# Reading a minibinder interface through its substitutions

The target is a DUF3887 domain-containing protein from Chloroflexota, and the sequence used here may be just one domain of it. Its binding site spans a helical surface and neighbouring strands, with hydrophobic side chains bordered by charged ones.

Target sequence: MSAQAYLTGNSAGMRLIALLTLYNRGDFDRLRAYIADNYAPAALAEQDADARTADLRDRFEQWGKLRIEQVLGIAEHQVIALVQAQEGGGYHALQVAVEEDFPHRLTLVAWGEVETDAEEPPS

Starting design, a 67-residue minibinder: MKSKFEKLIEEYLEKIGEEFGLPPRPSILEHIVDGAETEEEARAELEEFMRIAKKYSEAYRREKLKQ

All structures are predictions, and every binding outcome is computed from their interfaces rather than measured. Each step modifies the template, meaning the best design so far, and is compared with it. Substitutions are always in the binder.

## Step 1: E to D at position 63

What does shortening this acid in helix 3 do?

Result: Predicted affinity falls sharply. E63 packs against target V71, whereas the variant cannot be docked with confidence. The charge is unchanged, so the extra reach of glutamate may matter.

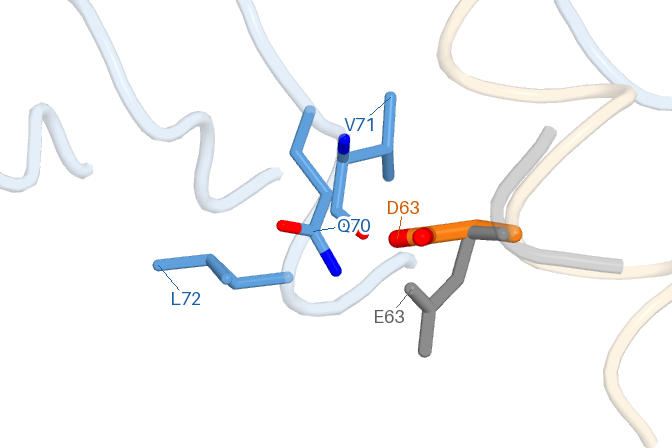
E to D at position 63 overlaid on the template's pose near target Q70, V71 and L72, with the old side chain gray, the new one orange and target residues blue. These views use one predicted model apiece and draw its polar contacts as dashes; only those that persist from model to model count as bonds in the text.

## Step 2: F to Q at position 49, R to V at position 61

How does this pair in helix 3 fare?

Result: It ranks far lower, with no reliable binding pose. F49 covers target I17, A18 and T21, while R61 has no steady contact. Putting a polar amide on that largely hydrophobic patch is the likelier cause, though the substitutions are not separated.

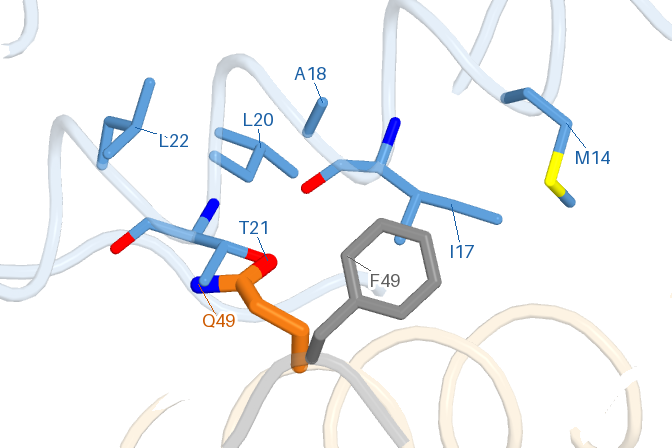
F to Q at position 49 overlaid on the template's pose near target I17, A18 and T21.

## Step 3: A to L at position 53

What follows from a larger hydrophobic side chain here?

Result: The variant scores far below the template. A53 lies against target I17, and with leucine the placement becomes uncertain. The gap probably fits little more than a methyl group.

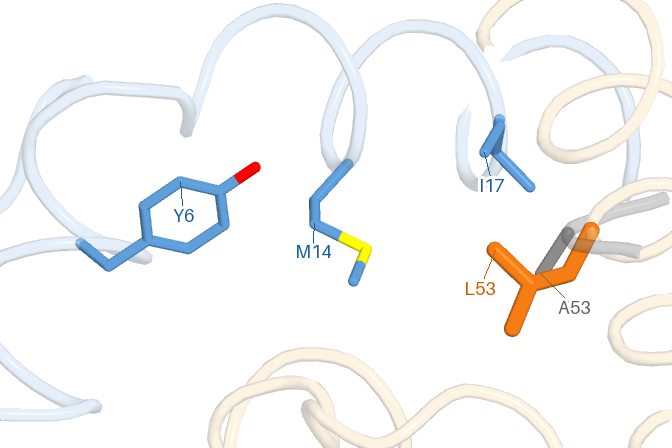
A to L at position 53, with target Y6, M14 and I17.

## Step 4: Y to L at position 60

How does an aliphatic side chain compare with the ring?

Result: Predicted affinity rises greatly, and this becomes the template. L60 keeps the tyrosine's contacts with target V71 and I74 and adds target T8. Elsewhere, binder F20 gains contact with target L7. The compact leucine may let the surfaces settle together more closely.

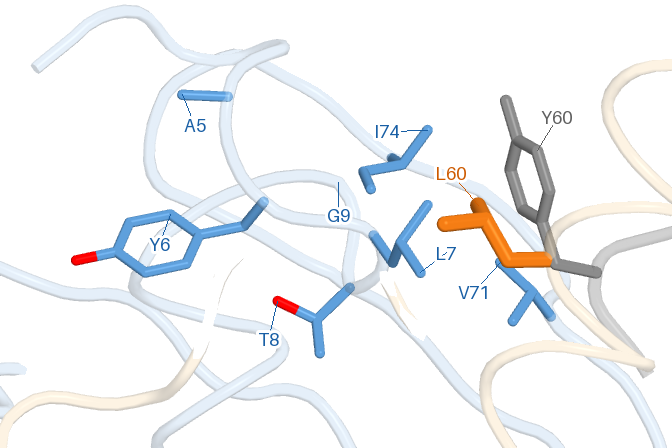
Y to L at position 60, with target T8, V71 and I74.

## Step 5: R to Y at position 62

What happens when an aromatic ring replaces this charge in helix 3?

Result: The design ranks much lower and has no dependable pose. R62 makes no steady contact with the target, so the contacts do not explain the loss.

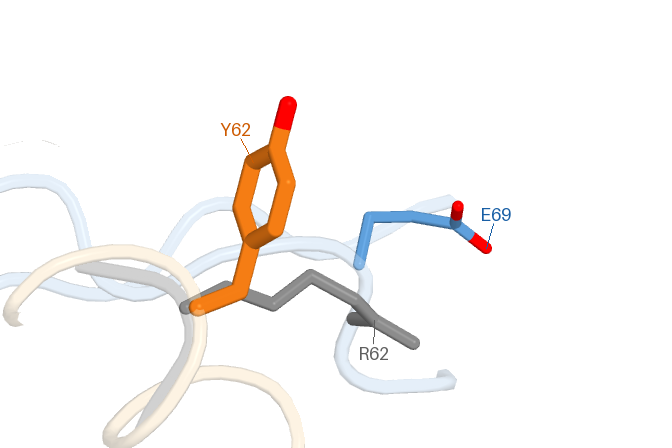
R to Y at position 62 overlaid on the template's pose near target E69.

## Step 6: Y to F at position 56

What does removing the hydroxyl do?

Result: Predicted affinity is about level, and the template keeps Y56. Both rings touch target G13, I17, I68, V71 and V79. Phenylalanine gives up a hydrogen bond to the backbone of target T8 and packing on T8 and L16, but reaches L7. Binder R62 also gains a hydrogen bond to the backbone of target E69. The ring appears to matter more than its hydroxyl.

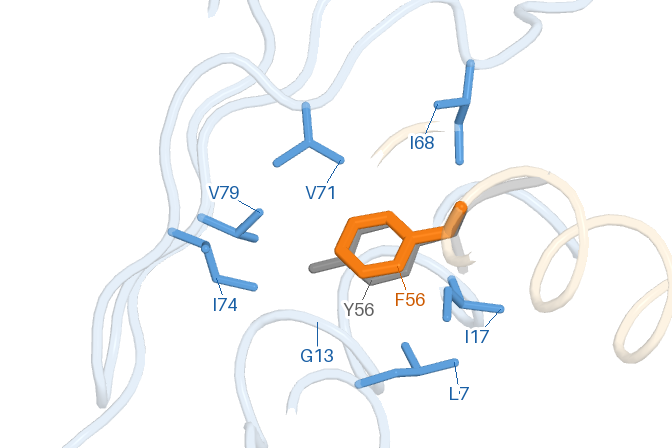
Y to F at position 56, with target L7, I17, I68, V71 and V79.

## Step 7: F to R at position 20

What is the effect of this added charge in helix 1?

Result: Predicted affinity falls steeply. F20 rests on target L7, but R20 finds no lasting partner. Losing that hydrophobic contact plausibly accounts for the drop.

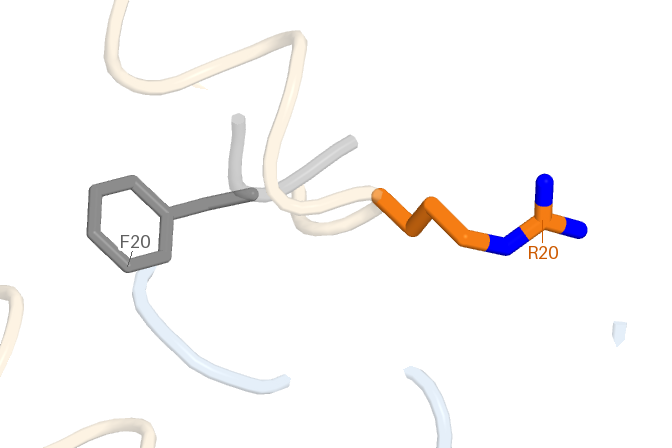
Close-up of F to R at position 20, with the old binder overlaid on the new pose.

## Step 8: Y to V at position 56

How does a small branched side chain compare?

Result: It scores well below the template, and its docking is uncertain. Valine is hydrophobic but probably too short to fill the pocket that Y56 occupies among target I17, I68, V71 and V79.

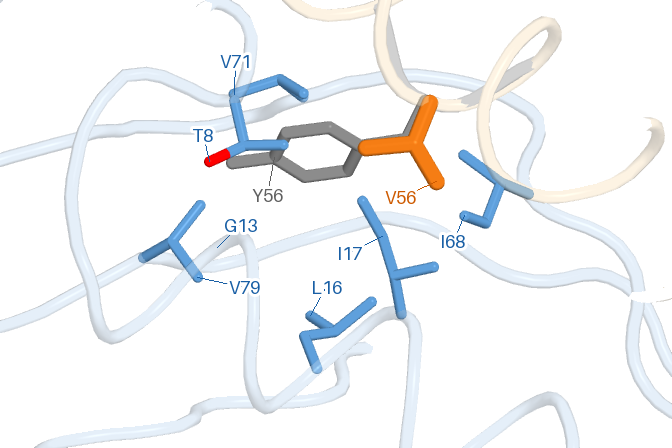
Y to V at position 56 overlaid on the template's pose near target I17, I68, V71 and V79.

## Step 9: R to N at position 25, Y to I at position 56

What comes of changing a loop and helix 3 together?

Result: The pair ranks far lower, without a trustworthy pose. In the template, binder R25 touches target F102 and Y56 fills its pocket. Step 8 makes the lost ring a suspect, but the asparagine's share is unknown.

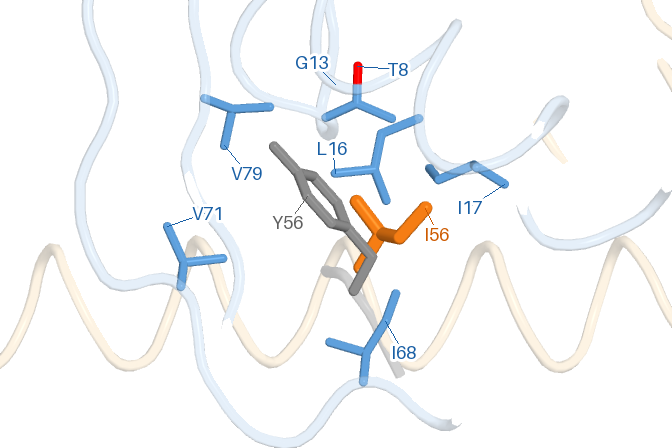
Y to I at position 56 overlaid on the template's pose near target I17, I68, V71 and V79.

## Step 10: I to Y at position 32, A to M at position 53

How do larger residues in helices 2 and 3 fare?

Result: Predicted affinity falls a long way, and no clear pose emerges. I32 packs on target T21 and L22, and its backbone hydrogen-bonds to target R30. Methionine may crowd target I17, as suggested for leucine in step 3, so the tyrosine cannot be judged alone.

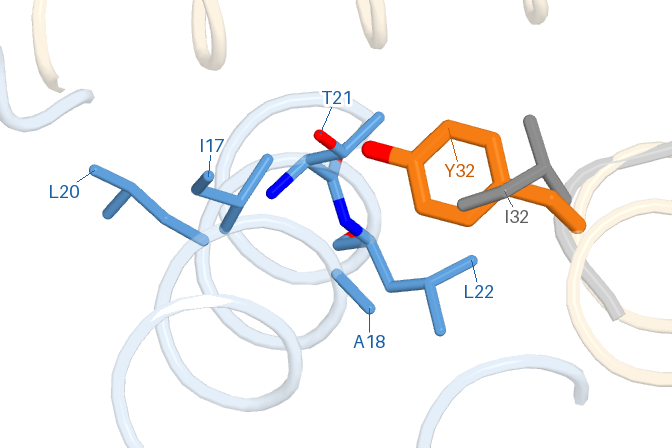
I to Y at position 32 overlaid on the template's pose near target T21 and L22.

## Step 11: G to Q at position 35

What does adding a side chain in this loop do?

Result: The variant ranks far lower and is not confidently placed. G35 only grazes target R30, which explains little. The loop may need a backbone shape that glycine adopts more easily.

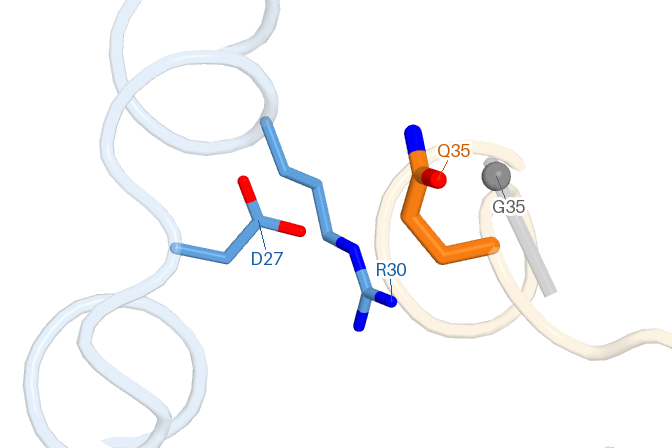
G to Q at position 35, with target D27 and R30.

## Step 12: E to K at position 45, E to D at position 48

What happens when both acids in helix 3 change?

Result: The design scores far below the template, with unresolved docking. E45 forms salt bridges with target R25 and R30, while E48 just brushes target T21. Lysine would probably be repelled by those arginines, although its effect is not isolated.

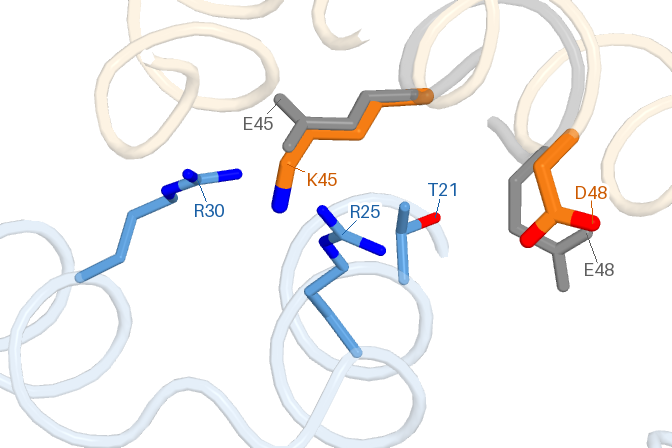
E to K at position 45 and E to D at position 48 overlaid on the template's pose near target T21, R25 and R30.

## Step 13: F to W at position 49

How does a larger ring compare?

Result: Predicted affinity falls heavily, and the pose is no longer reliable. Tryptophan may be too bulky for the space F49 occupies over target I17, A18 and T21. Together with step 2, this suggests a need for both nonpolar character and the right size.

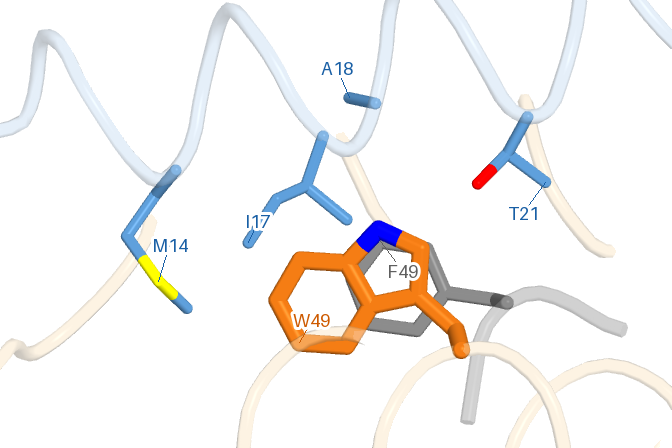
F to W at position 49, with target M14, I17, A18 and T21.

## Step 14: M to E at position 1, R to E at position 25

What do these acids, at the N terminus and in a loop, do?

Result: The pair ranks higher and becomes the template. Binder E25 trades the arginine's contact with target F102 for a salt bridge to target R15, while binder I32 loses its backbone hydrogen bond to target R30. Position 1 makes no steady contact either way. Charge complementarity is a plausible reason, but neither substitution is tested alone.

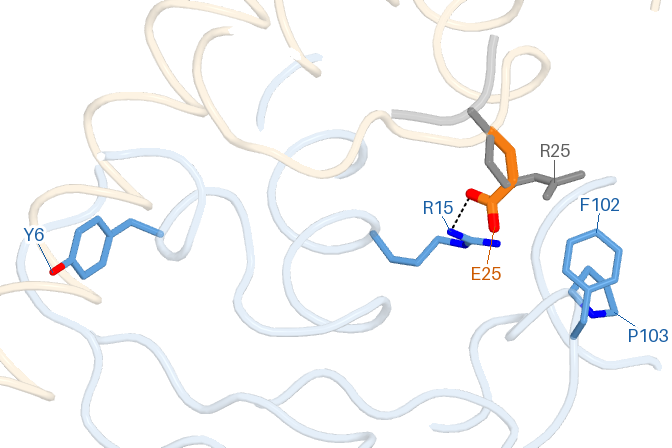
R to E at position 25, with target R15 and F102.

## Step 15: L to M at position 60, R to K at position 61

How do these conservative substitutions fare?

Result: The variant scores below the template. M60 touches target V71 and I74 just as L60 does, and position 61 stays free of steady contacts. Nothing in these contacts accounts for the decline.

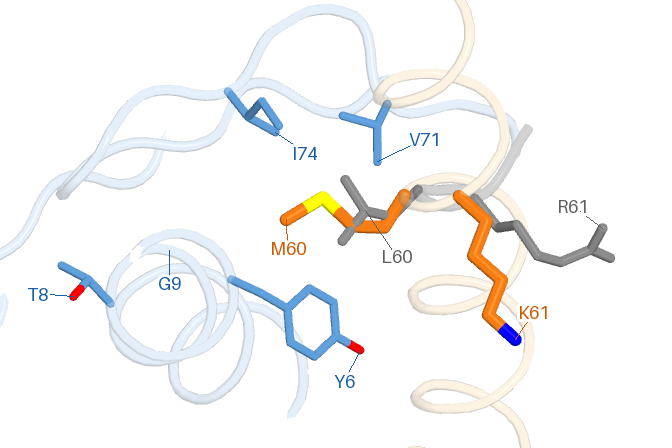
L to M at position 60 and R to K at position 61, with target V71 and I74.

## Step 16: E to K at position 63

What does reversing this charge do?

Result: Predicted affinity falls markedly, and the binder's position is uncertain. Lysine is long enough to reach target V71, so length alone cannot explain both this and step 1. Glutamate's length and charge may both count, though it has no evident charged partner on the target.

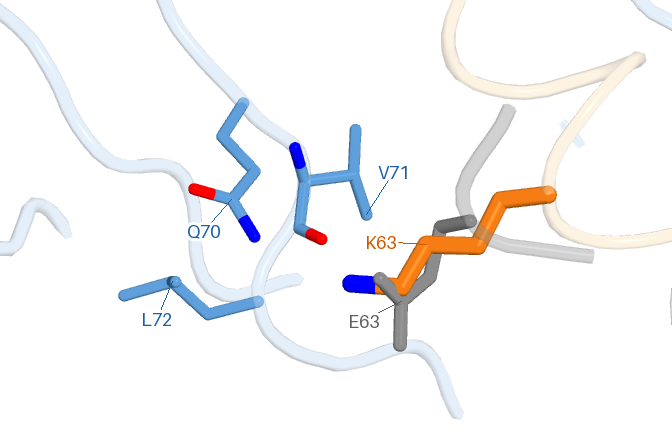
E to K at position 63 overlaid on the template's pose near target Q70, V71 and L72.

## Step 17: Y to R at position 56

How does a long, charged side chain compare?

Result: It ranks much lower, with no convincing pose. Arginine would put a charge among target I17, I68, V71 and V79, where burying it is likely to be costly.

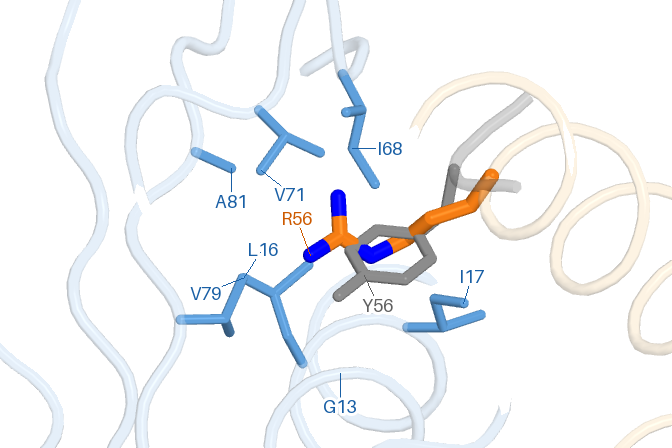
Y to R at position 56, with target I17, I68, V71 and V79.

## Step 18: P to Y at position 23

What follows from replacing this loop proline?

Result: Predicted affinity rises, and the substitution is kept. P23 only skims target M14, whereas Y23 packs on target L7 and makes a backbone hydrogen bond with target N10. Binder E25 exchanges its salt bridge to target R15 for contact with F102, and binder H31 loses touch with target A33. The new contacts appear to outweigh these losses.

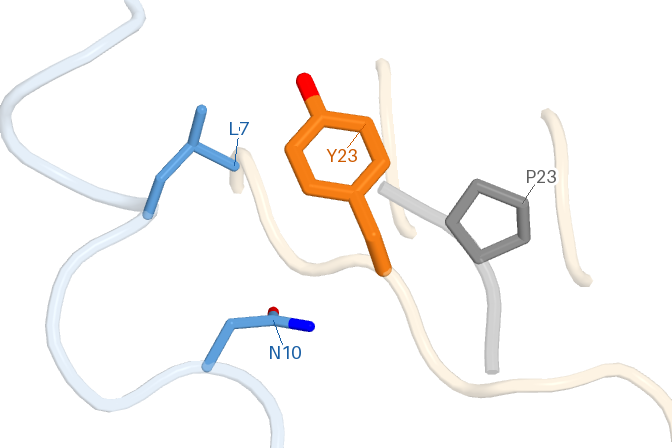
P to Y at position 23, with target L7 and N10.

## The final design

The design from step 18 is the overall best. It carries E1, Y23, E25 and L60, ranks far higher than the start, and has a confidently predicted interface.

Final sequence: EKSKFEKLIEEYLEKIGEEFGLYPEPSILEHIVDGAETEEEARAELEEFMRIAKKYSEALRREKLKQ

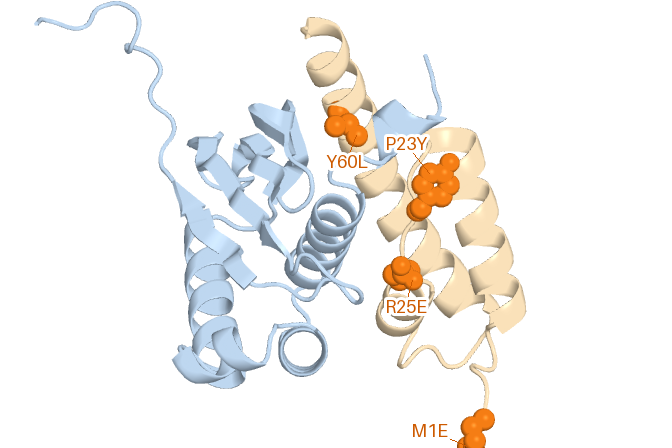
The final complex, with the target pale blue, the binder pale orange and side chains that differ from the start as orange spheres.

## What the target wants

The predictions favor a closely fitted hydrophobic face on binder helix 3. This means phenylalanine at 49 over target I17, A18 and T21, a small alanine at 53, tyrosine or phenylalanine in the pocket at 56, and leucine at 60 against target V71 and I74. Binder I52, H31 and I32 extend the interface, though none is varied alone.

Around that core, they favor keeping F20, G35, R62 and E63 and placing tyrosine at 23 beside target L7. Acids at 45 and 25 suit the nearby target arginines, but the evidence comes from paired substitutions, and neither keeps a salt bridge in the final model.

The changes to avoid, by these predictions, are extra bulk at 49 or 53, small or charged residues at 56, and probably a positive charge at 45. Even conservative substitutions, and those at positions with no steady contact, can sharply lower predicted affinity.